Substitutions in an antibody Fv against a TrkA family protein

The target is a TrkA family protein from Eubacteriales, possibly a single domain: MKIGIAGGREEADYLIGLLMKDKHRLIVINDDRTYCEHLAAEYDKISVVYGNPGSEEVLSDAGIRGADVMIALSGKDADNLEICQMAKQMFSVRKTVCMVKNPGNVEIFKELGIDQVISPVHILAQYLTQSS

The starting Fv: VH: DVQLQESGPSLVKPSQTLSLTCSVTGDSITKRAWSWIRKFPGNRLEYMGFVVSEEIQYYNPSLKSRISITRDTSKNQYYLDLNSVTTEDTATYYCANYALEYWGQGTLVTVSA VL: DIVLTQSPATLSVTPGNSVSLSCRASQSVGNSLHWYQQKSHESPRLLIKYATTLESGIPSRFSGSGSGTDFTLSINSVETEDFGMYFCQQSLVIIVTFGGGTKLEIK

Modelled complex:
């Protein structure tokens, strides 16, 4: 698959490591120059783009058009919504996945057209309510 | 059983700010995104924008920076402010949820000197 | 911007006859096209969602078809309560747009 990964740090790093075990085309867009340099040094078969993933110009330069998935991992729910909306509406990305900090945004962001919305807080709550 | 009701002035003078309130009953406004729509004379509908939270709002570019949509979760209300109105802003204004399943009854606002 | 063009602007019909209303999008919207009815002095009412899905409580004489750019709302055996305005609306872009409407009136 052709997969865009927008924003994040530790989350992005773990996810990239897992996805590199399969034959995917990874395009990583991040606004942290030092992190982008780290990724470029660590992985020689991924595309790393330094820039704001909420920028139309950055997404265009990254070659995200027609990607199978865009995964938005920034620390701000509003930014992740914008990244996913732009990816789908302007760049014809097939599936959008969004991490949200506020679990109240899970259902709302789905209504706004994000294909999968993931709340770490919601997942933690599900784990804690499982019976032993 | 979500119900919406618009309230505000029916007459506004040109250059003033049009301010409307939507009162929501039957559910918390924090569970949905909420919209304003207007219908001009001649039956043209225009989607004005929506609010999700204090950090997340989207507005129709045709309204540029004249529009603000906000909410007050303690009153279970959300609001429309439209600045610098002209007679061309005369319309029936509706509040609705983002999916446009639940609508208020509408309120006619006339902009006239 | 996604422009929705509805035709005809006015459609006169005798109750009991069937009609079809057209909505054409300036670009593909997939199935993200919805139909609304608005009677005089009432708020719009959702009839059809996602091109073909009848909303709960809407009579089965209403049906929707089409995908991409060309969409049709059909009313089989029009009743007197069906007269009013009909709008299409796209939801592909989060700032949604409406068609110009079709007025259905008694012949």
């Amino acid at each position: 698959m052709k997969i865009g990964i927008a924003g994040g740090r530790e989350e992005a790093d773990y996810l990239i490591g897992l996805l590199m075990k399969d034959k995917h085309r990874l395009i990583v867009i991040n606004d942290d120059r030092t992190y982008c340099e780290h990724l470029a040094a660590e992985y020689d078969k991924i595309s790393v783009v330094y820039g704001n993933p909420g920028s139309e110009e950055v997404l265009s330069d990254a070659g995200i058009r027609g990607a199978d998935v865009m995964i938005a991992l920034s620390g701000k729910d509003a930014d992740n919504l914008e990244i996913c909306q732009m990816a789908k509406q302007m760049f014809s990305v097939r599936k959008t996945v969004c991490m949200v900090k506020n679990p109240g945004n899970v259902e709302i962001f789905k209504e706004l057209g994000i294909d999968q919305v993931i709340s770490p807080v919601h997942i933690l709550a599900q784990y804690l309510t499982q019976s032993s | 059983d979500v119900q919406l009701q618009e309230s505000g002035p029916s007459l506004v003078k040109p250059s003033q700010t049009l301010s409307l309130t939507c009162s929501v009953t039957g559910d918390s406004i924090t569970k949905r995104a909420w919209s304003w729509i207007r219908k001009f004379p001649g039956n043209r509908l225009e989607y004005m924008g929506f609010v999700v939270s204090e950090e997340i709002q989207y507005y129709n570019p045709s309204l540029k920076s004249r529009i603000s949509i906000t909410r007050d979760t303690s009153k279970n209300q959300y609001y429309l402010d439209l600045n610098s109105v002209t007679t061309e802003d005369t319309a029936t204004y509706y509040c609705a949820n983002y999916a446009l399943e639940y609508w208020g009854q509408g309120t006619l606002v006339t902009v006239s000197a | 911007d996604i422009v929705l063009t509805q035709s005809p602007a006015t459609l006169s019909v005798t109750p009991g006859n069937s009609v079809s209303l057209s909505c054409r999008a300036s670009q593909s919207v997939g199935n993200s096209l919805h139909w609304y009815q608005q009677k005089s002095h009432e708020s719009p009412r959702l009839l059809i969602k996602y091109a073909t899905t009848l909303e709960s409580g809407i009579p089965s004489r209403f049906s929707g078809s089409g995908s991409g750019t060309d969409f049709t709302l059909s009313i089989n055996s029009v009743e007197t309560e069906d007269f009013g305005m009909y709008f299409c609306q796209q939801s592909l872009v989060i700032i949604v747009t409406f068609g110009g409407g079709t007025k259905l009136e008694i012949k």

The site is mostly helical, combining hydrophobic A78, L81, I108, F109 and L112 with polar or charged D77, E82, Q85, K88, Q89, N105 and E111, plus N102 in a loop. Binder residues are marked VH or VL and numbered sequentially along each chain; unmarked residues are the target's. Structures and outcomes alike come from computation, with nothing measured in a lab. Each round is compared with the parent sequence, the best design so far.

1. What happens when VH F50D is paired with VL I94L? VH F50, in CDR-H2, rests on L112, and VL I94, in CDR-L3, on Q85. Predicted binding is reduced, and no reliable pose emerges. A charged aspartate probably suits L112 poorly, though this round cannot separate the two substitutions.

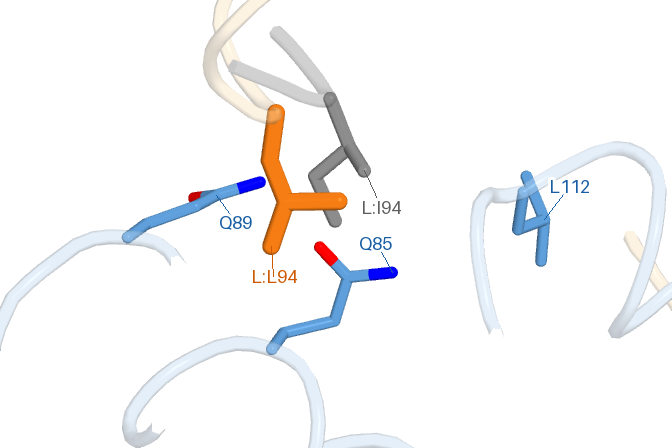
VL I94L is laid onto the parent's pose near Q85, Q89 and L112, with the old side chain gray, the new one orange and target residues blue. Throughout, dashed lines are the polar contacts of just the one model drawn; only those that persist from model to model count as bonds in the text.

2. How does VL I94V fare? It removes one carbon from the isoleucine that meets Q85. Computed binding goes down, and the complex is too uncertain to assign contacts. Valine may be too short to fill the space.

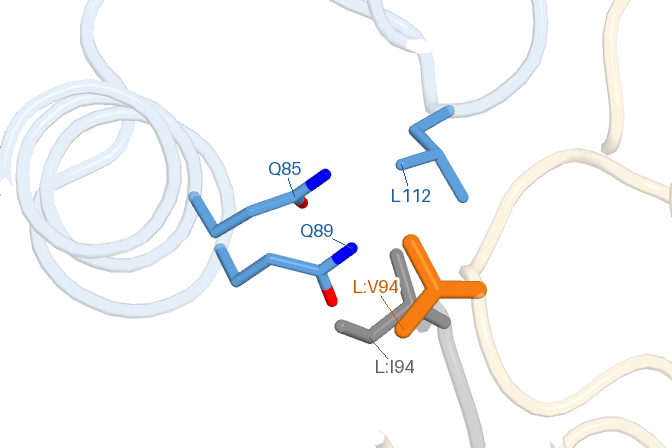
VL I94V is shown with Q85, Q89 and L112.

3. What does VL I94L do alone? The side chain against Q85 keeps its size but branches farther from the backbone. Predicted binding is improved, and this becomes the parent sequence. VL L94 reaches L81 and L112 as well as Q85, apparently outweighing a lost backbone hydrogen bond from VL L92 to Q89. The loss in round 1 therefore points to VH F50D.

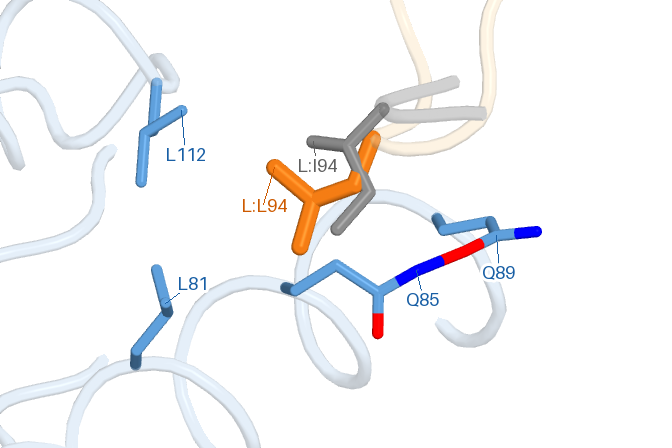
VL I94L is shown with L81, Q85, Q89 and L112.

4. What comes of VH Y98H with VL L94I? VH Y98, in CDR-H3, leans on L112, while VL L94 spans L81, Q85 and L112. The result is a large predicted loss, with no dependable pose. Undoing round 3 probably costs something, and the smaller, polar histidine may cover L112 less well.

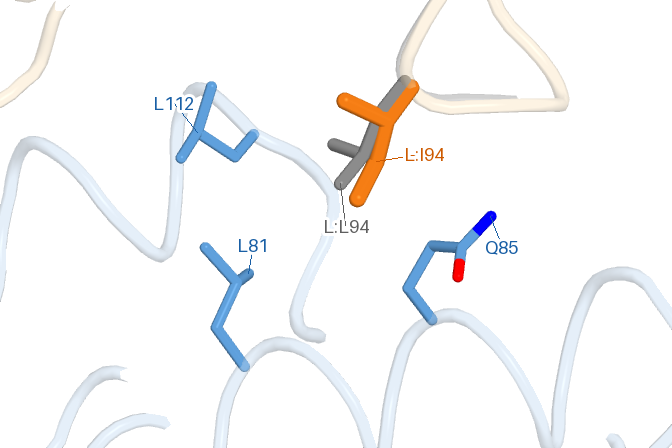
VL L94I is laid onto the parent's pose beside L81, Q85 and L112.

5. How do VH Y58S and VH Y98F affect the interface? These tyrosines lie against L81 and L112, respectively. The modelled interaction gets weaker. VH F98 still meets L112, whereas VH S58 makes no lasting contact. The cause could be the serine, the hydroxyl lost from VH Y98, or both.

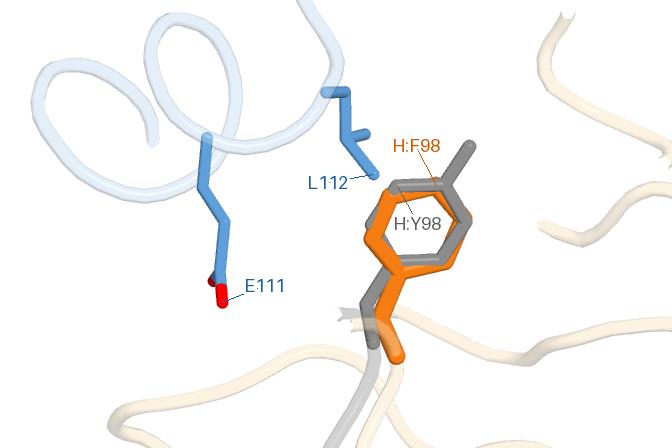
VH Y98F is shown with E111 and L112.

6. What follows from VH R32Y and VH N97D? VH R32, in CDR-H1, grazes I108 and E111, and VH N97, in CDR-H3, just reaches E111. Computed binding drops sharply, leaving the pose unresolved. Removing a positive charge and adding a negative one near the acidic E111 may both hurt.

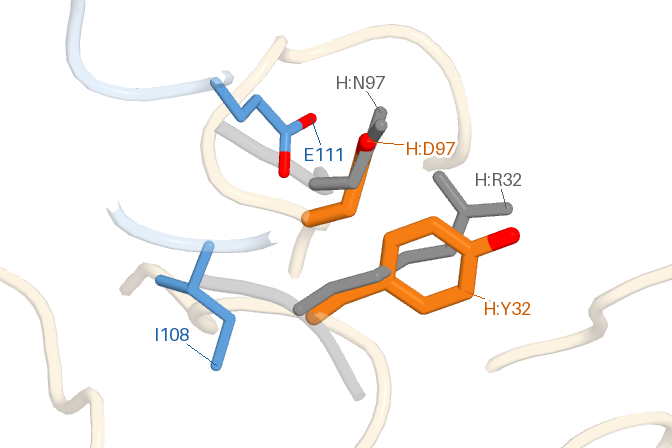
VH R32Y and VH N97D are shown with I108 and E111.

7. What about VH R32D with VH A99P? The arginine brushes I108 and E111, and the CDR-H3 alanine sits against E111. Predicted binding is greatly reduced, and the Fv has no trustworthy placement. Aspartate could repel E111, while proline removes a backbone NH and may distort the loop.

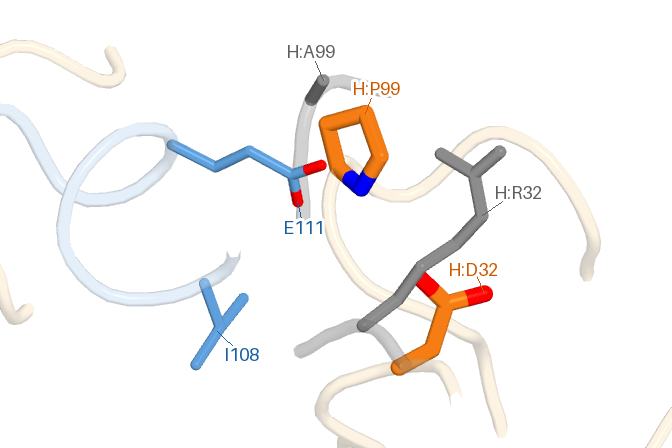
VH R32D and VH A99P are shown with I108 and E111.

8. Where do VH F50Y and VL L94P lead? Both original residues contact L112, and the leucine also meets L81 and Q85. The modelled interaction gets much weaker, with no clear pose. Proline lacks leucine's reach and the added hydroxyl may fit badly, but neither is tested alone.

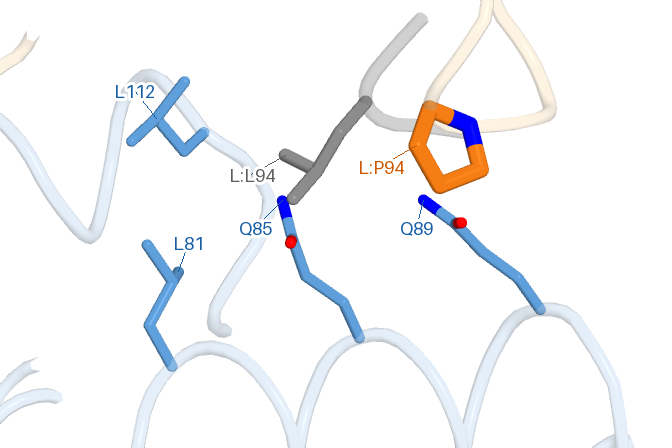
VL L94P is shown with L81, Q85, Q89 and L112.

9. What is the effect of VH E55I? This CDR-H2 glutamate only skims A78. The substitution is predicted to weaken binding greatly, and no convincing pose remains. So faint a contact does not explain the result; the loop's shape may be involved.

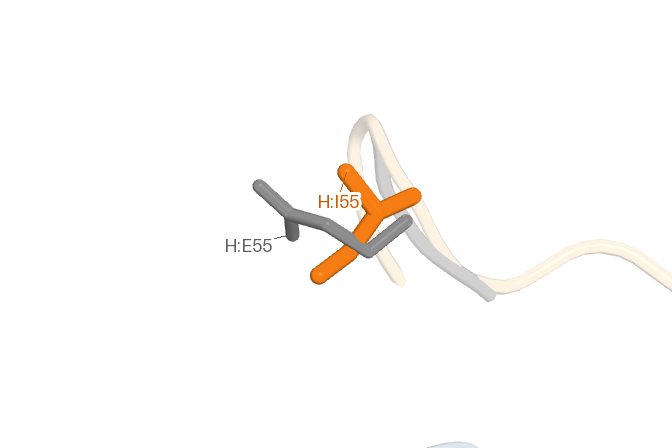
VH E55I is shown with no target residue close enough to draw.

10. What happens with VH Y58G? It removes the entire side chain lying on L81. Predicted binding is essentially unchanged, and the parent sequence stays. Glycine makes no stable contact, so the ring seems dispensable here. Round 5's loss may instead reflect VH Y98F or something particular to serine.

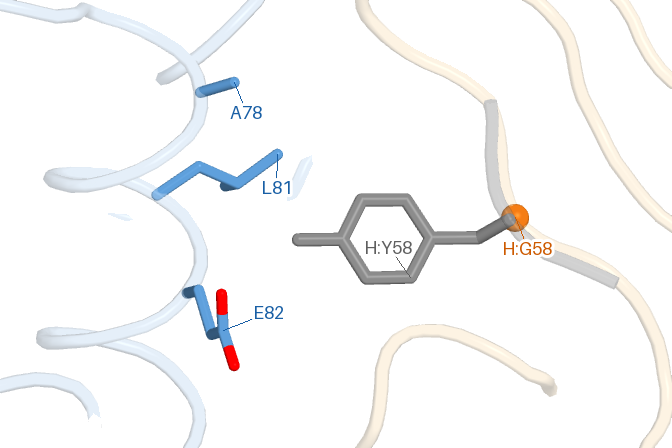
VH Y58G is shown with A78, L81 and E82.

11. How do VH V52W and VL L94H fare together? The CDR-H2 valine touches I108, and the leucine contacts L81, Q85 and L112. Computed binding falls steeply, and the pose becomes uncertain. Tryptophan may crowd I108, or histidine may be too polar for the target's leucines.

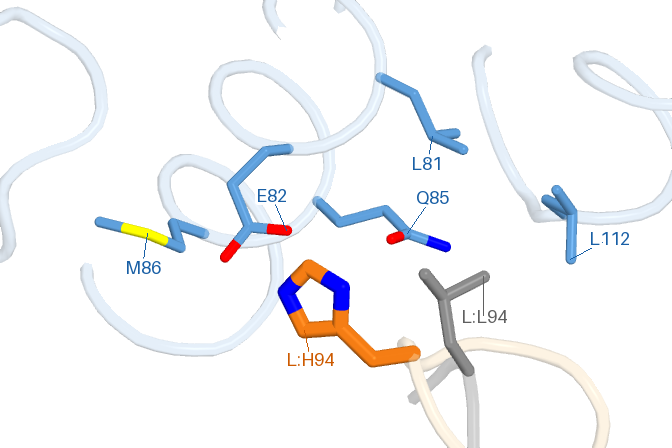
VL L94H is shown with L81, E82, Q85, M86 and L112.

12. What do VH T30I and VH R32L bring? Both CDR-H1 residues lightly touch I108, and the arginine also grazes E111. They bring a large predicted loss, without a credible pose. Every replacement of VH R32 has accompanied a loss, hinting that its charge helps near E111, although each came with a second substitution.

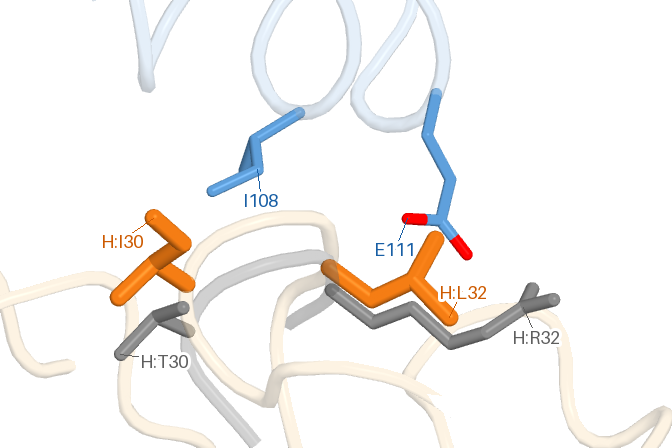
VH R32L and VH T30I are shown with I108 and E111.

13. How does the interface respond to VH I56V? This CDR-H2 isoleucine nestles against A78 and F109. Predicted binding is strongly reduced, with no reliable placement. Only one carbon is removed, suggesting that this hydrophobic patch needs isoleucine's full length.

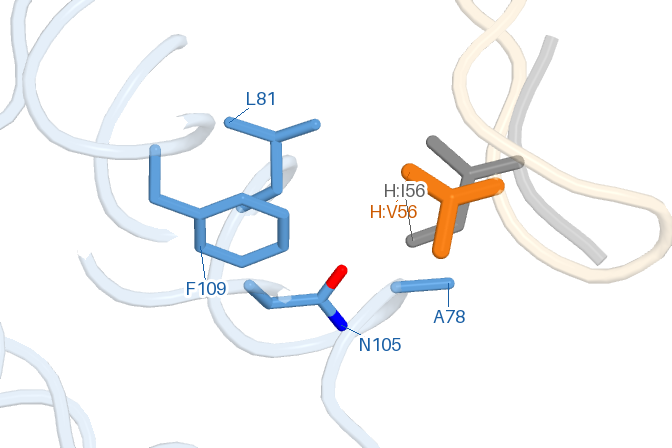
VH I56V is shown with A78, L81, N105 and F109.

14. What results from VH A99S and VL V93S? The alanine lies against E111 and the CDR-L3 valine against Q89. The modelled interaction gets stronger, and both enter the parent sequence. VH S99 and VH A33 form backbone hydrogen bonds to E111, VH Y58 gains a hydrogen bond to E82, and VL S93 lightly touches Q85 and Q89. The pair may let the loops settle better against these polar residues, though neither serine can be credited alone.

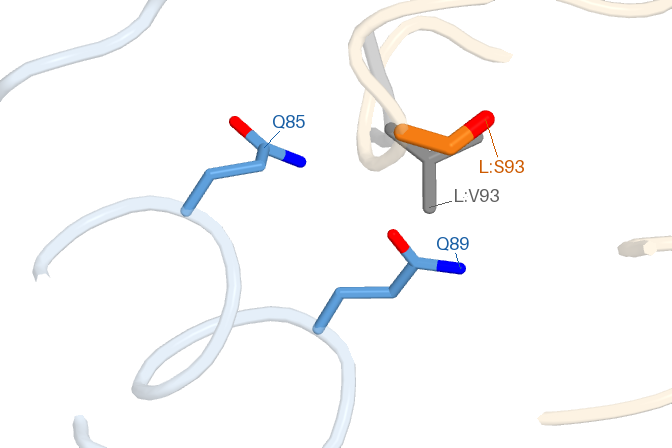
VL V93S is shown with Q85 and Q89.

15. What do VH S53D and VL S32Y change? Neither serine, in CDR-H2 and CDR-L1 respectively, holds a steady contact. Computed binding goes up, and both substitutions are kept. VH D53 now brushes N102 and N105, and VL Y32 just reaches K88. They may usefully extend the rim, but such light contacts explain the gain only partly.

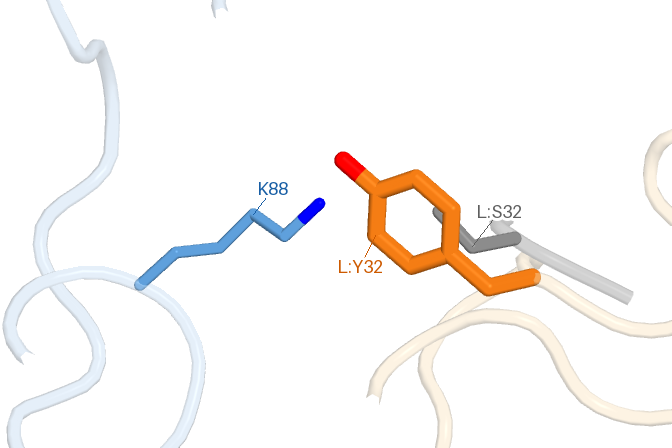
VL S32Y is shown with K88.

The best design, from round 15, carries VH S53D, VH A99S, VL S32Y, VL V93S and VL I94L. It shows a large predicted gain over the start, with a moderately confident interface: VH: DVQLQESGPSLVKPSQTLSLTCSVTGDSITKRAWSWIRKFPGNRLEYMGFVVDEEIQYYNPSLKSRISITRDTSKNQYYLDLNSVTTEDTATYYCANYSLEYWGQGTLVTVSA VL: DIVLTQSPATLSVTPGNSVSLSCRASQSVGNYLHWYQQKSHESPRLLIKYATTLESGIPSRFSGSGSGTDFTLSINSVETEDFGMYFCQQSLSLIVTFGGGTKLEIK

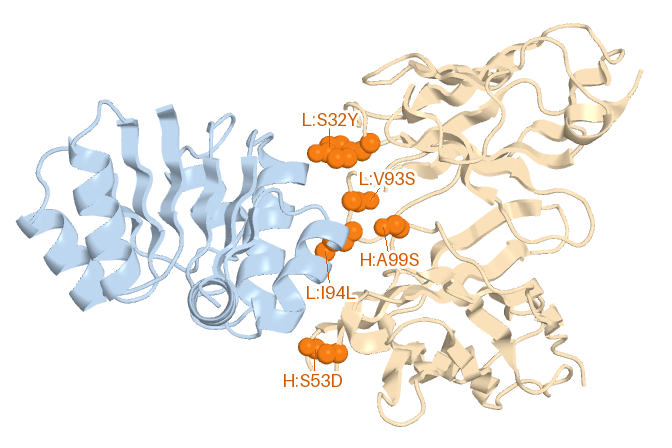
The final complex has the target in pale blue, the binder in pale orange and the changed side chains as orange spheres.

What does this target want from a binder? The predictions favor closely fitted hydrophobic side chains at the center: leucine at VL 94 against L81 and Q85, and isoleucine at VH 56 against A78 and F109. These have the clearest support, from single substitutions. VH F50 and VH Y98 on L112, and VH V52 on I108, also seem worth keeping.

Around that center, the predictions favor polar partners. VH A33 and VH S99 hydrogen-bond to E111, VH Y58 to E82, and the VL L92 backbone to Q85. Serine at VL 93, aspartate at VH 53 and tyrosine at VL 32 suit the rim, on evidence from pairs.

They disfavor valine at VH 56 or VL 94, isoleucine at VH 55, and probably aspartate at VH 50. Less certainly, they argue against replacing VH R32, adding negative charge near E111, or putting proline at VH 99 or VL 94.